# A minibinder against a HEAT repeat protein from Emergencia timonensis

The target is a HEAT repeat domain-containing protein from Emergencia timonensis, possibly a single domain of it.

Target sequence: MSLQRLKKLCRDDDYYVRYFAIQSFCDVFTRIHGQTAEAKQILITFLQKLIIEEEAGLVRLAIYKGLFLCGDSDASAKIVSLLVDAMKKNDNRFISPALNILCEMTDILPNDLRKQVEFYMGEI

Starting binder sequence: QSMSPRKKFYIYAAALYVFYVLDPEELIRWLSDEDDDDDDDDEDEEAEYAEAQALYQAALAKRQQQQ

Structure prediction before any mutation:
Amino acid sequence: MSLQRLKKLCRDDDYYVRYFAIQSFCDVFTRIHGQTAEAKQILITFLQKLIIEEEAGLVRLAIYKGLFLCGDSDASAKIVSLLVDAMKKNDNRFISPALNILCEMTDILPNDLRKQVEFYMGEI
Amino acid sequence: QSMSPRKKFYIYAAALYVFYVLDPEELIRWLSDEDDDDDDDDEDEEAEYAEAQALYQAALAKRQQQQ
């Protein structure tokens, strides 16, 4: 069985393939109950290896979302920083995905980050 | 950004298989292992689709077993 193909798609040459693979992988992982702290830590390590090599902002967003869902508390601040950078550049293709991810996380964002997100949404 | 529906299906089916069929020790081993082969046999879309269907059916059977 070629499960290693899924891991290779997380490093595919096409950024959209990487984005979809990483987001789908993390979404399925977080929906399955009973994941151990050890499995979460190993997934964090896997995602941290990917973020070191990843250059595409959209894919980095998906990696940080996965890190946040696995318990990395610093990831939400990095997602907000990426949104701010996209708004400074008026990169609408990046702004929408970043806002969608932050909306999914709204009830678990620290209050100061949530207010920062709401401020930038009003600037739009 | 378009990706073929069959590739999208493969990705989702493989993710389901990894998390429903592999037990925690298998999952940890799979995530930890570095695969030595870079590109195996992923050029054939019909073979990829057949594999995706098999992965999906295995995941459904396991989920049904777990309720």

All structures and binding effects described here are computed, not measured.

## The outer segments and the first helix

Trial 1 makes the binder mutation R63K in the third helix, where the arginine has no lasting contact with the target. Predicted affinity holds steady. The lysine also stays clear of the interface, which probably explains the indifference. The starting design remains the template, the best design so far, on which each new trial is built.

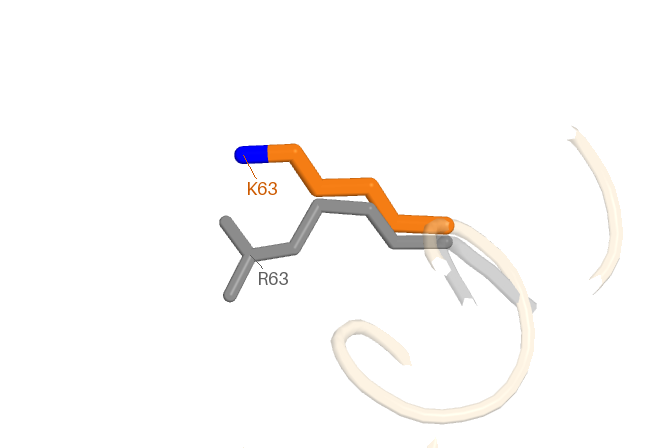
Close-up of R63K, with the old side chain gray and the new one orange; target residues, blue in close-ups, are too distant to appear here. These views use one predicted model apiece and draw its polar contacts as dashes; the description keeps to bonds found in a majority of the models.

Trial 2 combines M3V, K8Y, L16M and L55V. Binder M3 lies against target Y16, V17 and F20, while binder K8 meets target F20, L16 meets target V28 and L55 grazes target L3. For binding, the set is predicted to be detrimental, and it is dropped. The variant cannot be placed reliably on the target, so contacts cannot identify the cause.

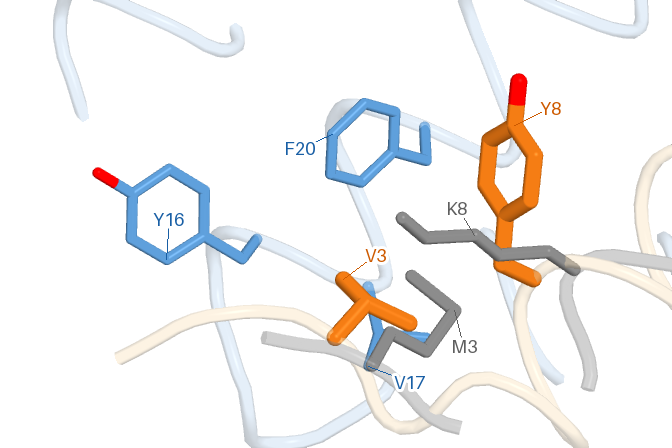
M3V and K8Y beside target Y16, V17 and F20.

Trial 3 makes D38E in the binder's acidic loop, where the aspartate's backbone hydrogen-bonds to target K8. The binder's modelled hold is unchanged, and the template stays. The glutamate finds no regular partner, suggesting that the bond contributes little.

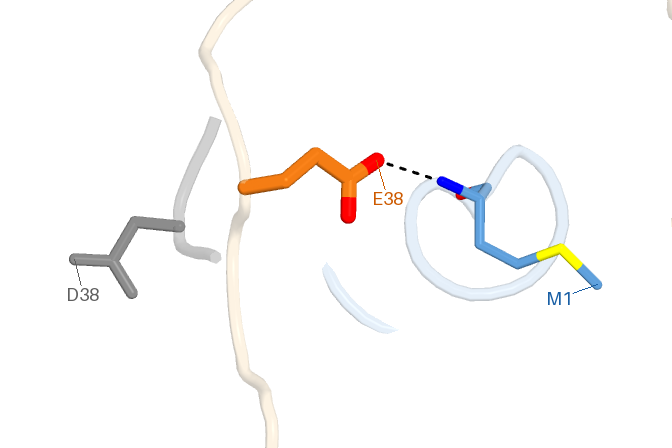
D38E near target M1, with the old binder laid onto the new pose.

Trial 4 makes Q1S, replacing a glutamine that rests on target Y15 and hydrogen-bonds to it. If tested, the variant is expected to come out level with the template, and it is not kept. The serine gives up these contacts while binder L55 settles against target L3. A flexible chain end is probably a weak anchor.

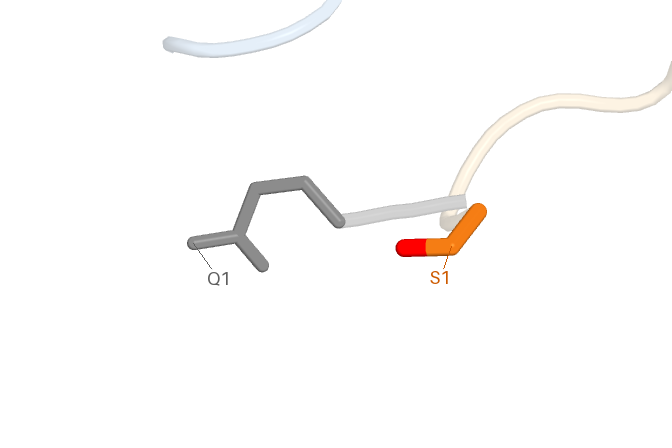
Q1S, with the old binder laid onto the new pose and no target residue near enough to draw.

Trial 5 pairs D37E with D41N. Binder D37 only brushes target K8, and binder D41 has no consistent partner. Predicted binding is unaffected, so the template stands. Neither replacement engages the target, which suggests that length and charge matter little at these loop sites.

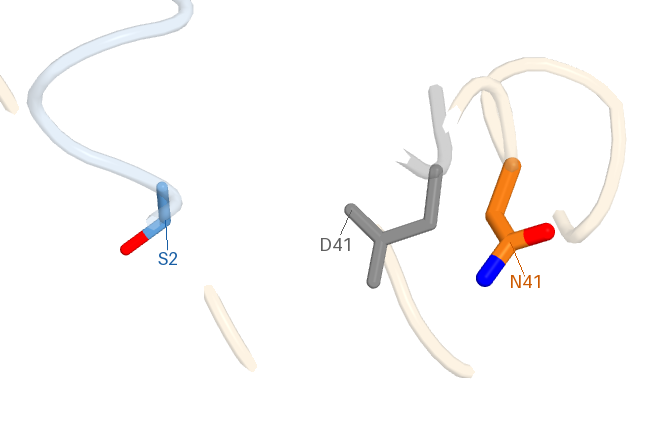
D41N near target S2.

## The two-helix binding face

Trial 6 brings together K8L, I11L, W30F and D33E. Binder K8 touches target F20, and I11 sits among target L9, F20 and A21. Binder W30 covers target L3, L6, K7 and F25, and both its backbone and that of binder D33 hydrogen-bond to target K7. Computed against the template, the outcome is negative for binding, and the set is discarded. No dependable bound structure emerges to show which mutation is responsible.

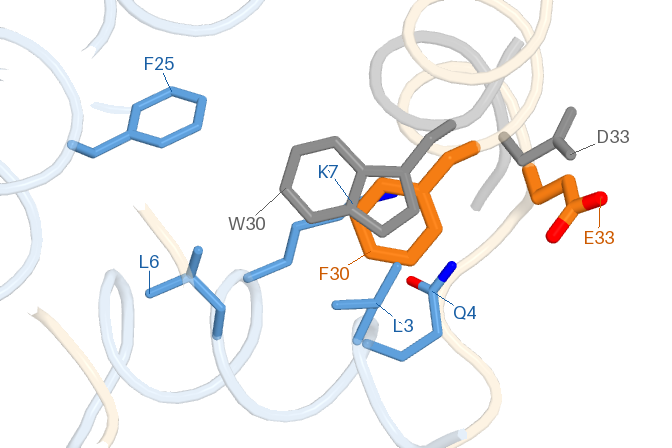
W30F and D33E with target L3, Q4, L6, K7 and F25, the variant laid onto the earlier design's pose.

Trial 7 combines K8M, A15K, P24E and D38E. Binder K8 touches target F20, A15 touches target V28, P24 has no lasting contact, and the D38 backbone bonds to target K8. Predicted affinity goes up, and all four mutations enter the template.

Binder M8 now lies on target V17 as well as F20, a nonpolar patch that plausibly suits methionine better than lysine. Binder K15 keeps the contact with target V28. Binder E24 reaches target G34, T36 and A39, hydrogen-bonding to the backbone and side chain of T36, while binder E38 is free. Elsewhere, binder K7 gains a salt bridge to target D12. Since D38E alone is neutral, the gain probably comes from among the other three mutations.

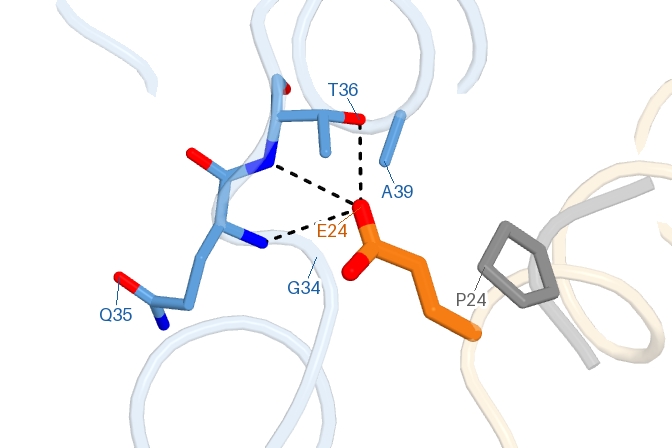
P24E beside target G34, Q35, T36 and A39.

Trial 8 makes L55R in the third helix, where the template's leucine rests against target L3. For binding, the mutation is predicted to be strongly detrimental, and leucine stays. The model yields no trustworthy complex. A likely reason is that a long, charged arginine fits poorly at a nonpolar contact, although it could also disturb the binder's own fold.

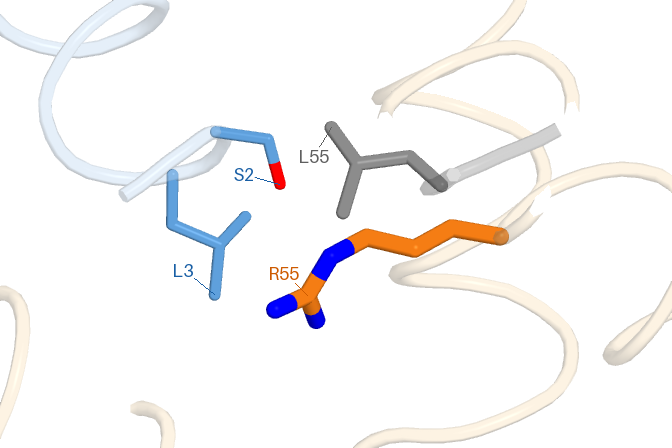
L55R beside target S2 and L3.

Trial 9 pairs L22I with L27Q. Binder L22 touches target L3 and bonds through its backbone to target H33, while binder L27 lies against target F29 and H33. The binder's predicted hold is much weaker, and neither mutation is kept. The bound arrangement is uncertain. A polar amide beside aromatic rings may be costly, as may a β-branched residue in the turn between helices, but the trial does not separate them.

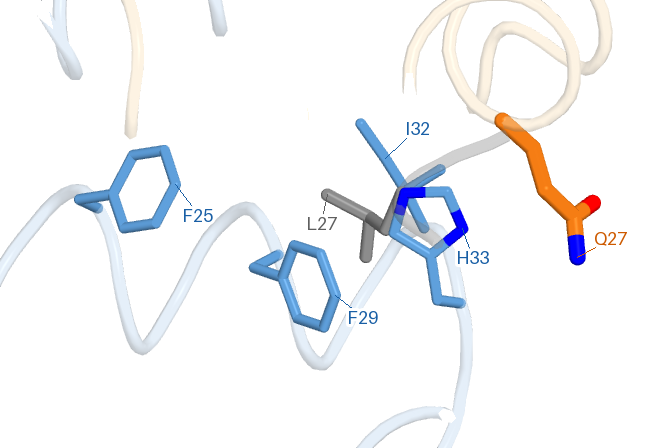
L27Q among target F25, F29, I32 and H33.

Trial 10 pairs W30V with D42E. Binder W30 covers target L3, L6, K7 and F25 and hydrogen-bonds to the L3 backbone; binder D42 forms a salt bridge with target K8. If tested, the variant is expected to finish level with the template, which is retained.

The valine keeps target L3 and F25 and the backbone bond to target K7, while the glutamate has no stable partner. Binder M3 regains target V17 and F20, but binder M8 loses target F20. The large indole ring appears dispensable, though shifts elsewhere may compensate for it.

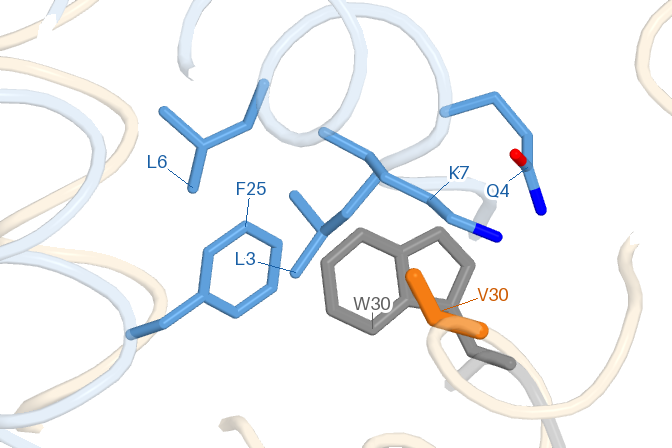
W30V with target L3, Q4, L6, K7 and F25.

Trial 11 makes S4F at a serine with no regular target contact. Computed binding is unaffected, and the mutation is left behind. The new ring does reach target Y16 and V17, so added contact at this edge need not mean added predicted affinity. The contacts do not explain why.

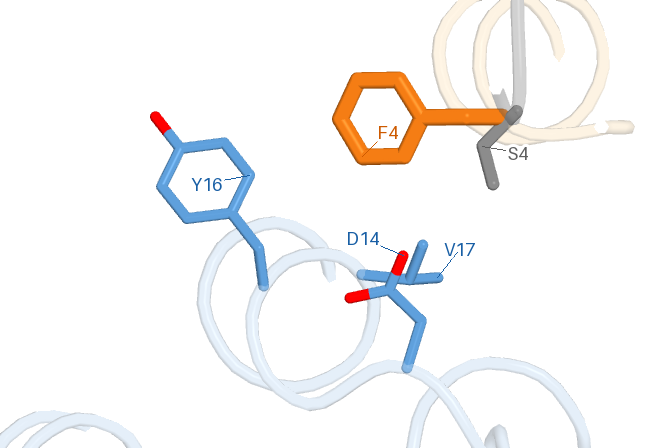
S4F beside target D14, Y16 and V17.

Trial 12 combines W30L and E48I. Binder W30 spans target L3, L6, K7 and F25, and binder E48 lies along target R5. Computed against the template, the outcome is positive for binding, and both mutations are carried forward.

Binder L30 touches target L3, Q4, K7 and F25 and preserves the backbone bond to K7, while binder I48 stays on target R5. Binder Y10 also gains a hydrogen bond to the backbone of target L6. Leucine may fit its site more comfortably than tryptophan or valine, and isoleucine may suit the aliphatic stem of the arginine. Neither can be credited alone.

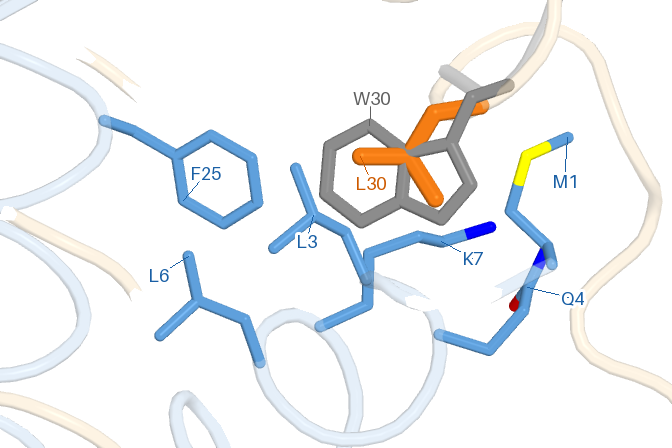
W30L with target M1, L3, Q4, L6, K7 and F25.

## The nonpolar center and its rim

Trial 13 combines M3L, I11M, Y20M and E26Y. Binder M3 touches target Y16, and I11 nestles among target L9, V17, F20 and A21. Binder Y20 skims target R31, and binder E26 has no fixed partner. Predicted affinity goes down sharply, and the template is unchanged. No reliable complex is available to inspect. The enclosed position 11 is a plausible suspect, since methionine is longer and more flexible than isoleucine, but the other mutations cannot be cleared.

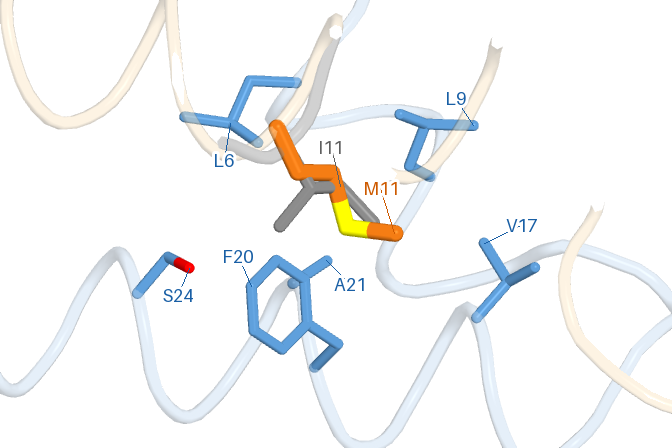
I11M among target L6, L9, V17, F20, A21 and S24.

Trial 14 combines I11T, V18P, L22P and E38D. Binder I11 occupies the same nonpolar site, and binder V18 touches target D27 and V28, with a backbone bond to target R31. Binder L22 meets target L3, and E38 grazes target K8. For binding, the set is predicted to be highly detrimental and is rejected. Its placement on the target is unresolved. Proline lacks the amide hydrogen that helical bonding needs, and threonine brings a hydroxyl into a greasy site, so both fold and interface may suffer.

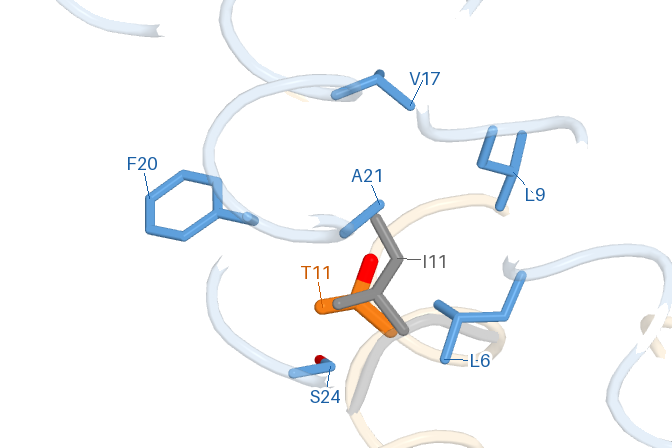
I11T among target L6, L9, V17, F20, A21 and S24, the variant laid onto the earlier design's pose.

Trial 15 makes S2T, E24L, L31W and D39E. Binder E24 touches target Q35 and T36 and bonds to the T36 backbone, while binder L31 sits among target K7, F25, I42, L43 and F46. Binder S2 only brushes target D14, and binder D39 is unengaged. The binder's modelled hold is weaker, so the template stays.

Binder L24 still touches target T36 but loses the hydrogen bond. Binder W31 keeps only target F25 and I42, suggesting that it is too bulky to settle where leucine does. Positions 2 and 39 remain peripheral, so the loss probably arises at 24, 31 or both.

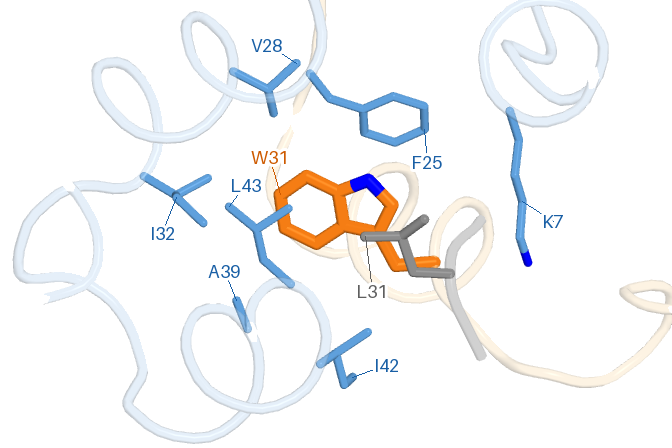
L31W with target K7, F25, V28, I32, A39, I42 and L43.

Trial 16 makes V18M, where the valine touches target D27 and V28 and its backbone bonds to target R31. If tested, the variant is expected to come out ahead, and it becomes the template. The methionine reaches across target L3, L6, S24, F25 and V28. Nearby, binder I11 gains target L6 and binder K15 moves against target D27. The benefit belongs to this one mutation, probably because a long, pliable side chain fills nonpolar space that valine leaves open.

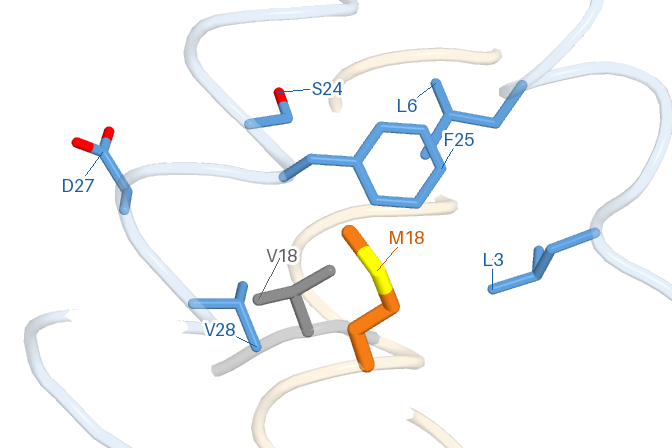
V18M among target L3, L6, S24, F25, D27 and V28.

Trial 17 pairs I11V with F19Y. Binder I11 contacts target L6, L9, V17, F20 and A21, and binder F19 leans on target I32. Predicted binding is unaffected, and the pair is not adopted. The valine loses target L9 and V17, while the tyrosine keeps target I32 and adds a bond from its backbone to target H33. Both changes may be mild, or a small loss and gain may cancel.

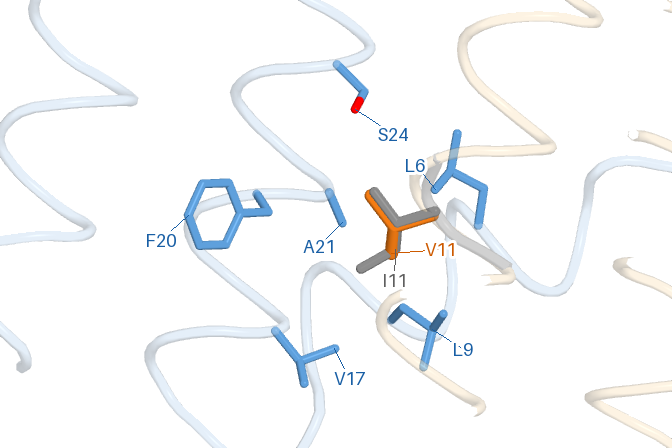
I11V among target L6, L9, V17, F20, A21 and S24.

Trial 18 pairs K15A with L30Y. Binder K15 lies on target S24 and forms a salt bridge with target D27; binder L30 touches target L3, K7 and F25. Computed against the template, the outcome is negative for binding, and the pair is dropped.

The alanine only skims target S24 and V28. The tyrosine keeps the leucine's partners, adds target Q4 and hydrogen-bonds to the backbone at target L3 and K7. The lost salt bridge may outweigh these additions, or a large ring may fit less well than leucine; the trial cannot distinguish the two.

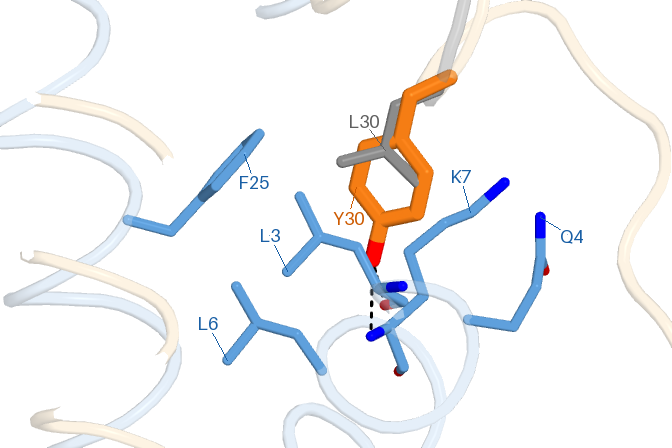
L30Y with target L3, Q4, L6, K7 and F25.

## The interface as a whole

The best design is that of trial 16, carrying K8M, A15K, V18M, P24E, W30L, D38E and E48I. It is predicted to bind far better than the starting design, and its interface is modelled with confidence.

Final binder sequence: QSMSPRKMFYIYAAKLYMFYVLDEEELIRLLSDEDDDEDDDDEDEEAIYAEAQALYQAALAKRQQQQ

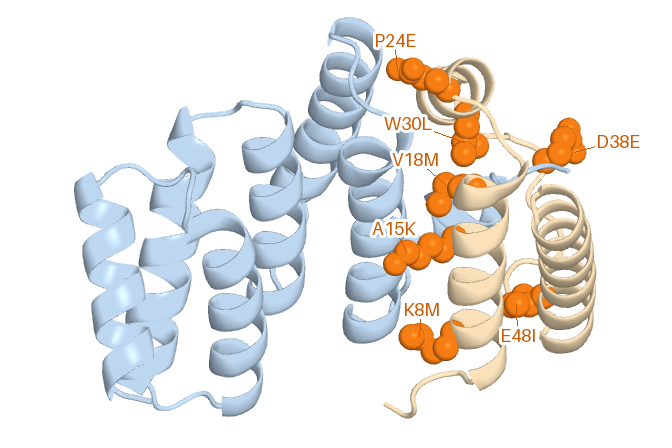
The whole final complex, with the target pale blue, the binder pale orange and side chains that differ from the start as orange spheres.

The predictions favor a binder that covers the target's nonpolar surface with aliphatic side chains of matching shape. On the first helix, binder M8 and I11 cover target V17 and F20, and valine appears tolerable at 11. Methionine at 18, the only gain traced to a single mutation, spans target L3, L6, F25 and V28. On the second helix, leucines at 27, 30 and 31 cover the region around target F25, F29 and I42. On the third, binder I48 lies along target R5 and binder L55 against target M1 and L3.

At the rim, the favored design supplies polar partners: lysines at binder 7 and 15 for target D12 and D27, and glutamate at 24 for target T36. Support for these comes from modelled contacts and combined mutations only.

The predictions argue most directly against arginine at binder 55. Less certainly, because the mutations come in groups, they discourage polar residues at 11 and 27, tryptophan at 31, proline at 18 and 22, and removal of the polar groups at 15 and 24. The mutations confined to the chain ends or the acidic loop leave predicted binding about where it is.